# Fitting a nanobody to a pentatricopeptide repeat protein

How do you cover a greasy surface when it has acids all around it? Hydrophobic side chains gain from being buried, but carboxylates pay to give up their water unless they find a partner. Our site, a largely helical face of a pentatricopeptide repeat-containing protein from the plant group Pentapetalae, presents both chemistries at once.

Here is the target: MVEHGCTIDVSIYGALITGFCQNERLEEAQGLVHHMKERGMSPSEDIYNSLLDCCCKLGVYAEAVRLVDVMVENGLLPLLESYKLLVCGLYIEGSNEKAKAVFHGVLSCGYNYDEVAWKVLIDGLLKRDLVDECSELLDIMEEKGCQPNPQTYSLLIEGLERT

And here is the starting nanobody: QVQLQESGGGLVQAGGSLRLSCAASGRISNIRAVGWFRQAPGKEREFVAAILWNGDDTNYADSVKGRFTISRDNAKNTVYLQMNSLKPEDTAVYYCAALSRIRPGRRSAYWGQGTQVTVSS

Computed backbone of the complex, before any changes:
């Protein structure tokens, strides 16, 4: 066993993985994550969020769902912007039950419910003309007791008018 | 279907008061919230106030807080907007709108036809 005088640390992996994600080089980022794990290191919340954002922007939604599941299992918080892209992408590809499952996860993360409604329902679904899908998710919010405030409903009214 | 009918608009001097009404009819059991919006000439429609249909929670635009009060009379299925200390800047067509439970192939938002409020200086 030969030591080369230095140890690759988590911050070096983080910088490289984030750099590849920012340049949409997902396979190279995933390769570095694999190497990192082989050496007994666990990716940070920032590394996972970089990968998740990259997957969502590239439309690799199966991997995005897997990353969300891993993050939640380990007590890490996926960014709300990534949840928006993932929910919308799953609906667009016709994976409605997966989109609803991901949204149930959003409501369990501790985000402010008005922020969730604005980001996922208004900025996500309504801007993409996914009106029936918006209705489904709003019903889920109400059933779980996560009802938005009246001003948020007024933003939904305006968003539905434009579609 | 939900139908909304506004009333109570008109001409008033600055500092005066008006009370707008929005009467709802049709499938009102599906309504989630009712809002008042306004549109002045040459401007985009803006939020004024909103109330939950089955609750007392209310919200107001900053420009009307302390001057306007939204309320609901459940027996009449009517939402009111009490407008006090009116300013010329409040001059607009006022619309009520209801968000209803969305069903496939159905509208989710219903609008009244609007009522003119004119505040002279």
């Amino acid at each position: 066993m030969v030591e080369h005088g230095c140890t690759i640390d988590v911050s070096i992996y983080g910088a490289l993985i984030t750099g590849f994600c920012q340049n949409e080089r997902l396979e190279e980022a995933q390769g570095l994550v694999h190497h990192m794990k082989e050496r007994g290191m666990s990716p940070s919340e920032d590394i996972y969020n970089s990968l998740l954002d990259c997957c969502c922007k590239l439309g690799v939604y199966a991997e995005a769902v897997r990353l969300v599941d891993v993050m939640v299992e380990n007590g890490l918080l996926p960014l709300l912007e990534s949840y928006k892209l993932l929910v919308c992408g799953l609906y667009i590809e016709g994976s409605n039950e997966k989109a609803k499952a991901v949204f149930h996860g959003v409501l369990s993360c501790g985000y402010n419910y008005d922020e969730v409604a604005w980001k996922v329902l208004i900025d996500g679904l309504l801007k993409r003309d996914l009106v029936d899908e918006c209705s489904e998710l709003l019903d889920i919010m109400e059933e779980k007791g996560c009802q938005p405030n009246p001003q948020t409903y007024s933003l939904l009214i305006e968003g539905l008018e434009r579609t | 279907q939900v139908q909304l009918q506004e009333s109570g608009g008109g001409l008033v001097q600055a500092g005066g008061s008006l009370r707008l009404s929005c009467a709802a009819s049709g499938r009102i059991s599906n309504i989630r919230a009712v809002g008042w919006f306004r549109q002045a000439p040459g401007k985009e429609r803006e939020f004024v106030a909103a109330i939950l249909w089955n609750g007392d929670d209310t919200n107001y635009a900053d420009s009307v807080k302390g001057r306007f009060t939204i309320s609901r009379d459940n027996a009449k299925n009517t939402v009111y907007l009490q407008m006090n200390s009116l300013k010329p800047e409040d001059t607009a067509v006022y619309y009520c709108a209801a968000l209803s439970r969305i069903r496939p192939g159905r509208r989710s938002a219903y609008w009244g036809q609007g009522t003119q409020v004119t505040v002279s200086s």

Numbering runs sequentially along each chain, with no antibody scheme. Nothing here has been assayed: the structures and every effect on binding are a model's predictions.

On the target, P150, Y153, L156, I157 and L160 make up the hydrophobic patch, and D132, E136, D139, E142, E158 and E161 supply the acids. The binder meets them with its CDR loops and part of its framework. In each trial we modify the best design so far, which I call the incumbent, and compare the two.

## CDR3 and the hydrophobic patch

We begin with S108->W in the binder's CDR3, where the serine only grazes the target's L160. With the tryptophan in place, predicted binding is far weaker than for the incumbent. The model cannot place the variant with confidence, so we have no new contacts to read. Perhaps the loop cannot house so large a ring.

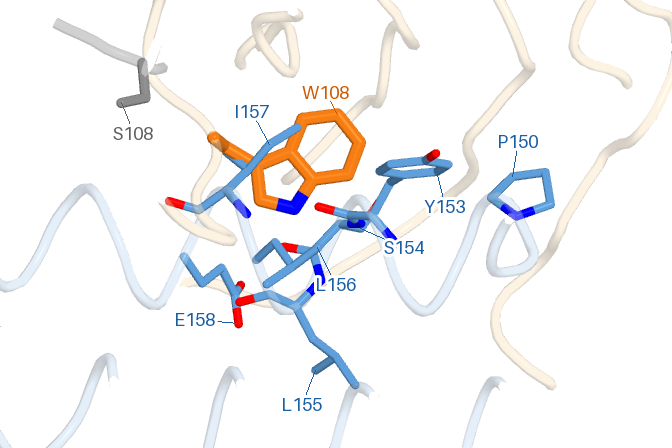
S108->W laid onto the earlier design's pose near target Y153, L156 and I157, with the old side chain gray, the new one orange and target residues blue. Only one of the repeated predictions is pictured each time, with dashes for its possible hydrogen bonds; only those that persist from model to model count as bonds in the text.

Now take L99->F, at a CDR3 leucine that nestles against the target's Y153, L156 and I157. The modelled interface is much worse than the incumbent's. No reliable pose emerges. Phenylalanine keeps the hydrophobicity, so I suspect that its larger, flat ring is the wrong shape.

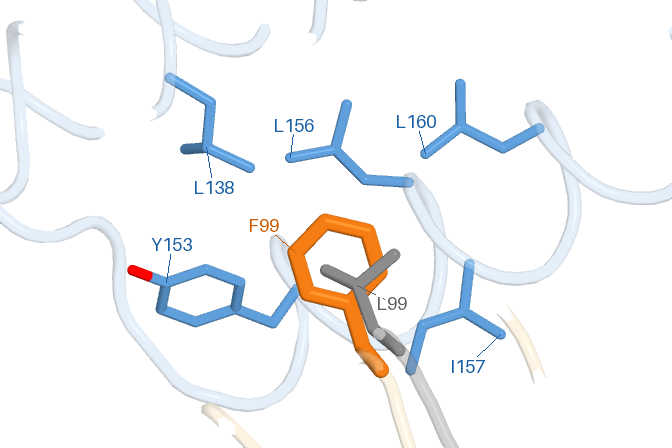
L99->F with target Y153, L156 and I157.

A97->L enlarges a residue at the base of CDR3, whose methyl group rests on the target's I157. In the prediction, this binder falls far short of the incumbent. Its placement is uncertain, but if alanine already reaches I157, there may be no room for more carbon.

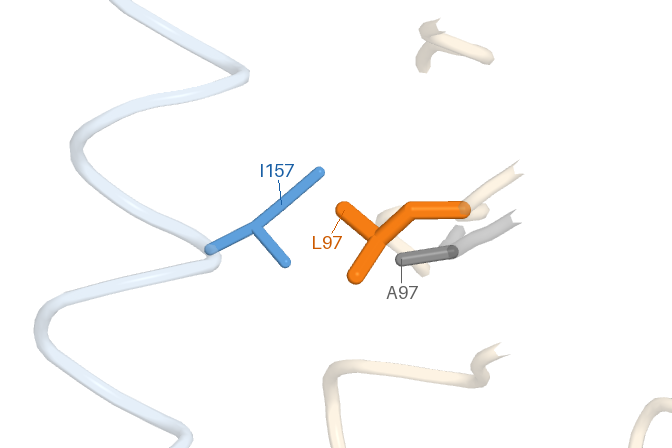
A97->L with target I157.

A97->R gives that same neighbor of I157 a long, positive side chain. Computed binding is far weaker than the incumbent's, again without a trustworthy pose. Arginine might seem suited to an acidic target, but here it probably brings bulk and charge into a tight, nonpolar spot.

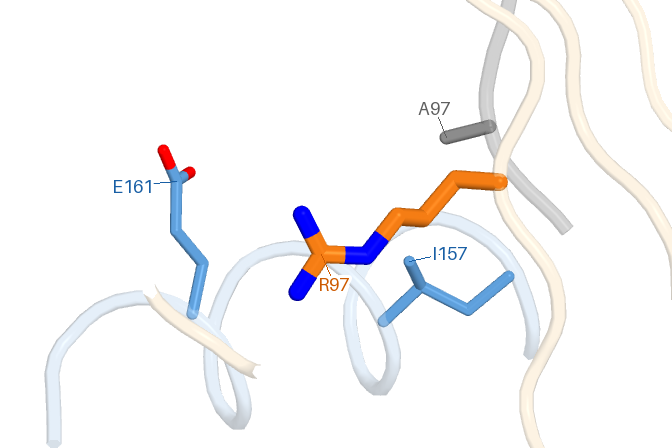
A97->R with target I157 and E161.

L99->V shortens the leucine lying against Y153, L156 and I157 of the target. The predicted interface is much poorer than the incumbent's, and the model settles on no clear arrangement. Since both a larger and a smaller hydrophobe fare badly, I infer that leucine's particular reach and shape matter.

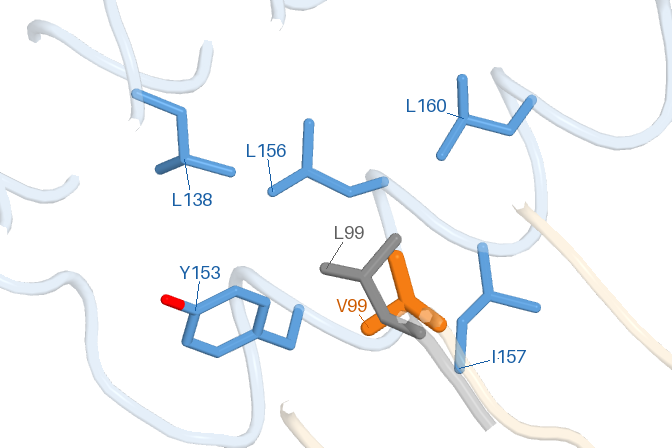
L99->V with target Y153, L156 and I157.

## CDR3 beside the acidic helix

S108->E puts an acid in place of the binder's serine that brushes target L160. In the model, this variant outbinds the incumbent, and we carry it forward. The glutamate itself still hardly reaches L160, but its neighbors engage. The binder's G105 backbone hydrogen-bonds to D139, R106 forms a salt bridge with D132, and R107 hydrogen-bonds to the backbone of S135. Meanwhile I102 loses its hydrogen bond to S135, and F47 and N59 lose interactions with Q151. My inference is that glutamate, unlike tryptophan, favors a loop shape that presents those neighbors to the acidic helix.

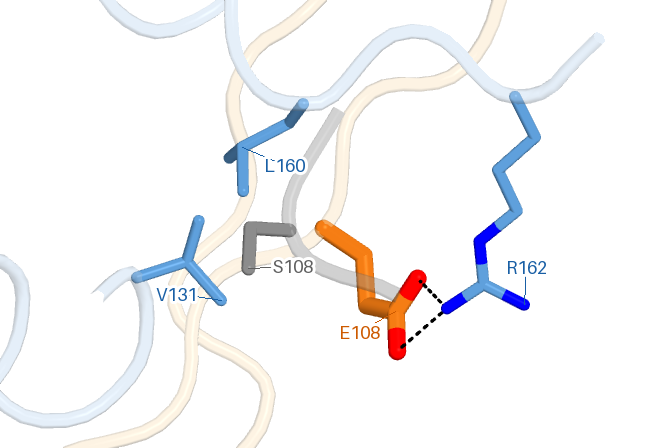
S108->E with target V131, L160 and R162.

Next is R107->Y. This CDR3 arginine makes salt bridges to the target's D139 and E142, hydrogen-bonds with S135, and lies along S135 and L138. With tyrosine there, predicted binding is about the same as for the incumbent, which we keep. The ring rests against S135, L138 and D139, without the salt bridges or hydrogen bonds. Its broad surface may make up for them.

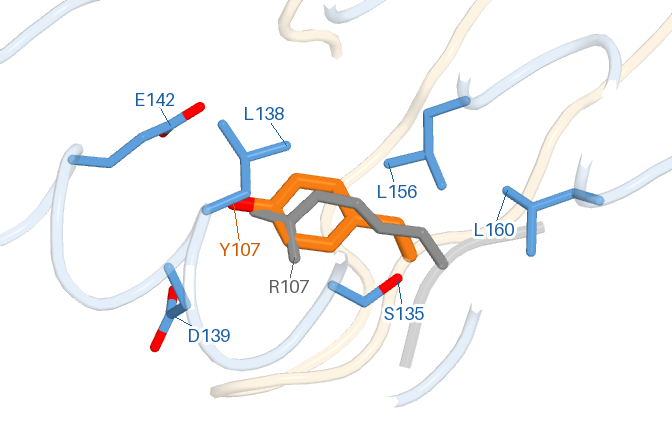
R107->Y with target S135, L138, D139 and E142.

## CDR2 and CDR1 around the target's P150

This trial pairs I51->Y with L52->F in CDR2. The isoleucine skims target P150, while the leucine contacts P150 and Y153. The modelled interface is far worse than the incumbent's. Y51 finds no lasting partner, and F52 keeps Y153 but exchanges P150 for Q147 and P148. The binder's framework residues F37 and F47 change partners too. The added bulk may reseat the binder, though we cannot say which substitution is responsible.

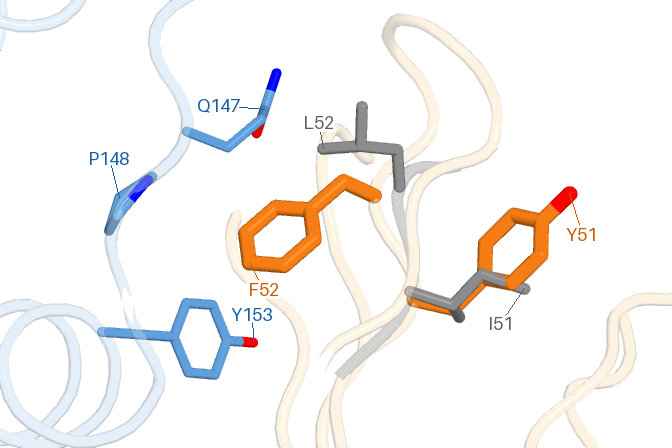
I51->Y and L52->F with target Q147, P148 and Y153, the old binder laid onto the new pose.

N59->L replaces a CDR2 amide that sits against the target's P150 and Q151. The variant is predicted to match the incumbent, so we keep asparagine. Leucine touches the same residues, while the binder's R32 and R107 add contact with E142 and L156, respectively. Apparently either a polar or a nonpolar side chain of this size will do.

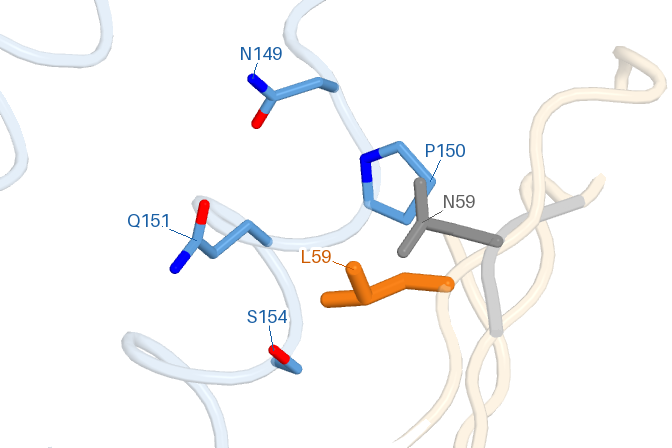
N59->L with target P150, Q151 and S154.

In CDR1 we try A33->L, where the alanine touches target Y153. With leucine in place, computed binding is stronger, and this becomes the incumbent. L33 spans both Y153 and P150, plausibly filling space between their rings that a methyl group leaves empty. Elsewhere in the binder, R32 gains contact with E142, R107 with L156, and W111 hydrogen-bonds to E161, although R106 loses its salt bridge to D132.

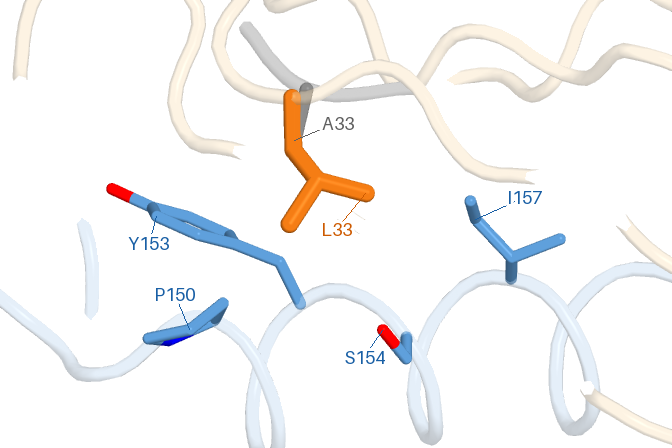
A33->L with target P150, Y153, S154 and I157.

## The rim of the interface

I28->T in CDR1 comes together with R103->G in CDR3. Neither original residue has a persistent contact with the target. The predicted interface improves on the incumbent's, and both substitutions are carried forward. T28 remains out of contact, G103 just brushes target D139, and the binder's N59 lets go of Q151. These contacts do not explain the gain. Glycine might ease a turn in CDR3, but neither substitution is tested alone.

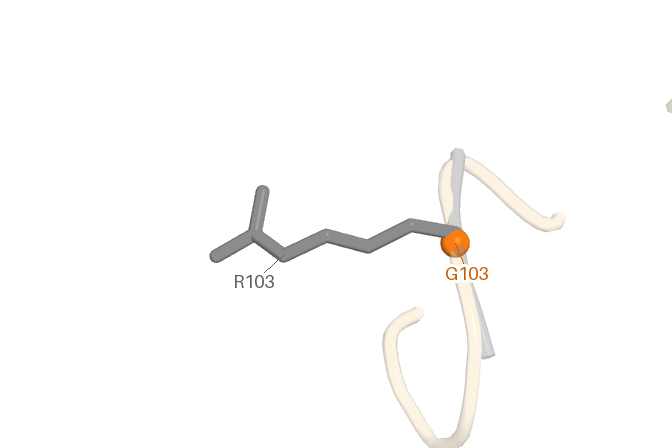
R103->G, with no target residue close enough to be drawn.

A50->G removes a CDR2 methyl group that by now only grazes the target's S154. In the model, this binder performs about as well as the incumbent, which stays. Glycine makes no consistent contact, suggesting that the methyl contributes little here.

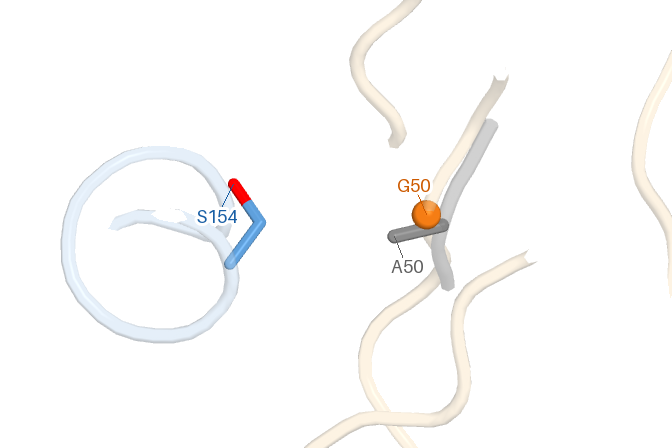
A50->G with target S154.

D57->W places a large ring in CDR2, where the aspartate leans on target P150. Predicted binding is far weaker than for the incumbent. The tryptophan meets Q147 instead, and the pose shifts: the binder's L33 comes off P150, and R32 loses close contact with E142 and Y153. The ring probably cannot fit without moving the binder, so one substitution spoils contacts in another loop.

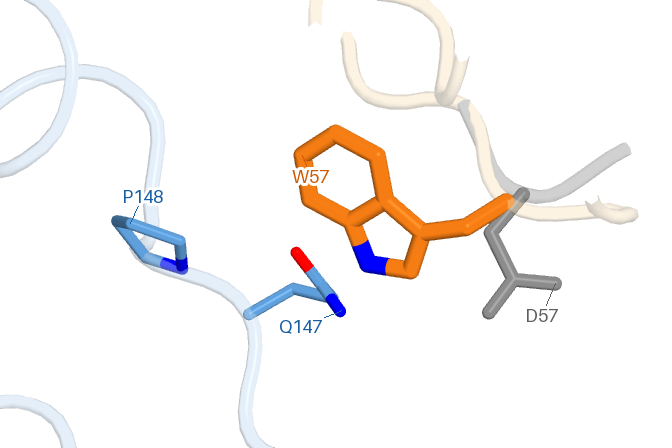
D57->W with target Q147 and P148, the old binder laid onto the new pose.

## Where charged and hydrophobic contacts meet

Consider R32->V with A109->V. The CDR1 arginine lies against target Y153 and forms a salt bridge with E142, and the CDR3 alanine touches I157. The computed interface is much worse than the incumbent's. V32 retains only Y153, and V109 reaches L160 as well as I157. The binder's R101 switches from D139 to E142, while A97 loses I157. The missing charge, crowding near I157, or both could be the cause.

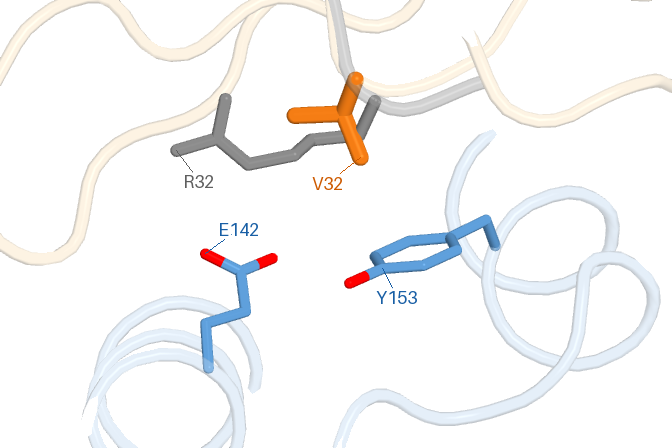
R32->V with target E142 and Y153.

Now we combine L33->A with R107->I. The binder's leucine covers P150 and Y153, and its arginine bridges to D139 and E142, hydrogen-bonds to S135 and touches L156. This variant is predicted to underperform the incumbent by a wide margin. A33 keeps only Y153, and I107 contacts S135 and L160, with no salt bridges. Undoing the earlier gain at position 33 probably costs something, so we cannot assign the whole loss to isoleucine.

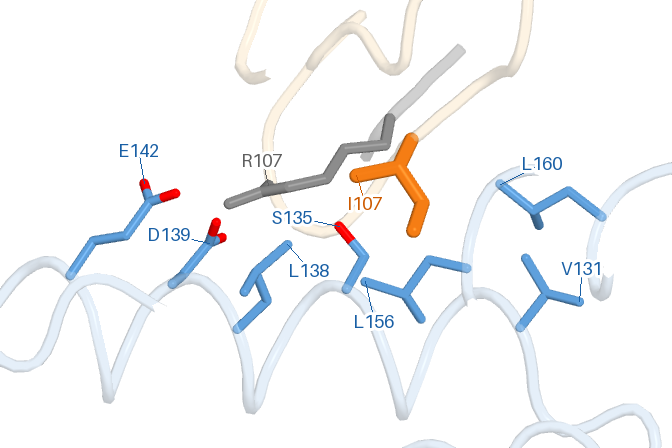
R107->I with target S135, D139, E142, L156 and L160.

The next trial pairs P104->S with R107->I, both in CDR3. The proline skims target D139, and the arginine has the contacts we just saw. Modelled binding is far weaker than the incumbent's. S104 has no stable contact, and I107 touches S135 and L160, keeping a backbone hydrogen bond to S135. The binder's R32 also loses close contact with E142 and Y153. Isoleucine, common to both pairs, may offer neither arginine's charge nor tyrosine's breadth, but it is never tested alone, and losing proline could loosen the loop.

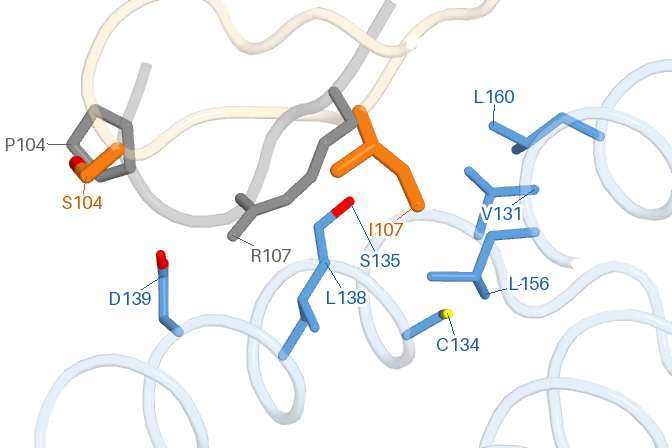
P104->S and R107->I with target S135, L138, D139 and L160.

G105->N adds a side chain where the CDR3 backbone hydrogen-bonds to target D139. The predicted interface is much poorer than the incumbent's. Yet asparagine keeps that bond, lies against E136 and hydrogen-bonds to it, so the contacts do not account for the loss. The turn may need a backbone geometry that comes easily only to glycine.

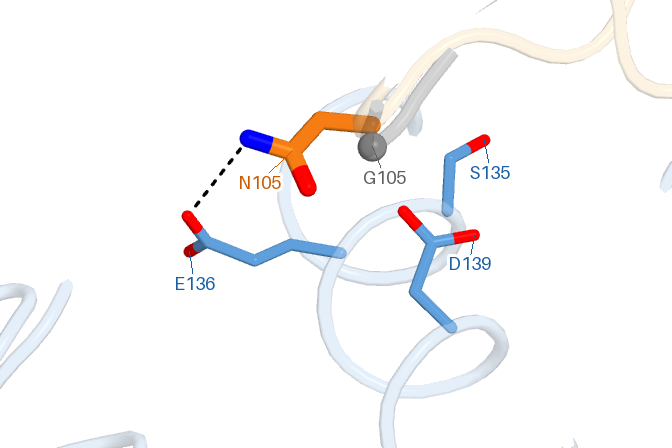
G105->N with target S135, E136 and D139.

A97->T revisits the binder's alanine resting on target I157. In the prediction, the variant matches the incumbent, so alanine stays. Threonine makes only a glancing contact with I157, and the binder's N59 regains Q151. Alongside leucine and arginine, this suggests a space that accepts small side chains but not long ones.

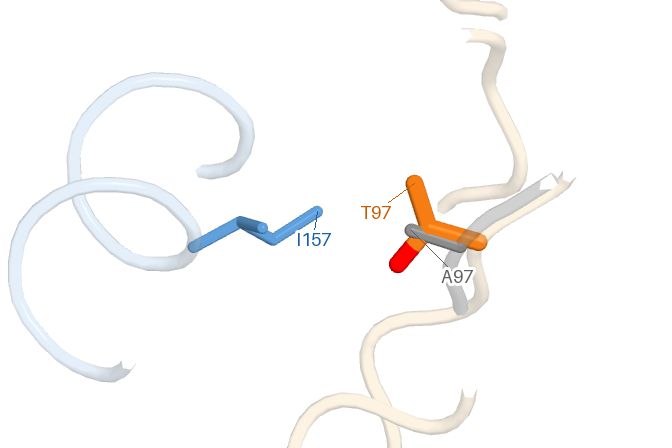
A97->T with target I157.

## What this target asks of a binder

The best design overall carries I28->T, A33->L, R103->G and S108->E. It is predicted to bind far better than the starting nanobody, and the model is confident of its interface.

Here is its sequence: QVQLQESGGGLVQAGGSLRLSCAASGRTSNIRLVGWFRQAPGKEREFVAAILWNGDDTNYADSVKGRFTISRDNAKNTVYLQMNSLKPEDTAVYYCAALSRIGPGRREAYWGQGTQVTVSS

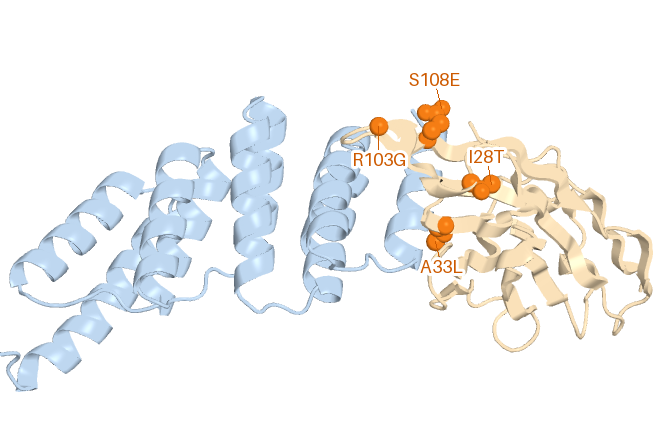
The whole final complex, with the target pale blue, the binder pale orange and the side chains that differ from the start as orange spheres.

The predictions favor a closely fitted hydrophobic center. The binder's L99 covers target Y153, L156 and I157, while L33 and L52 lie against P150 and Y153. Around the target's I157, they favor a small residue at binder position 97, accompanied by A109 and the framework aromatics F37 and W111.

For the target's acids, the favored design supplies arginines: R32 to E142, R101 to D139, R107 to both, and framework R45 to E161. Not every salt bridge seems essential, since tyrosine does about as well at 107. Within CDR3, the predictions favor glycine at 105 and glutamate at 108, probably for loop shape, and they favor T28 and G103 as a pair. Positions 50 and 59 tolerate the modest changes tried.

They disfavor tryptophan at 57 or 108, long side chains at 97, and either phenylalanine or valine at 99. Aromatics at 51 and 52, valines at 32 and 109, and isoleucine at 107 also fare poorly, though only combinations were tested. On this surface, the predictions favor added bulk only where there seems to be room to receive it.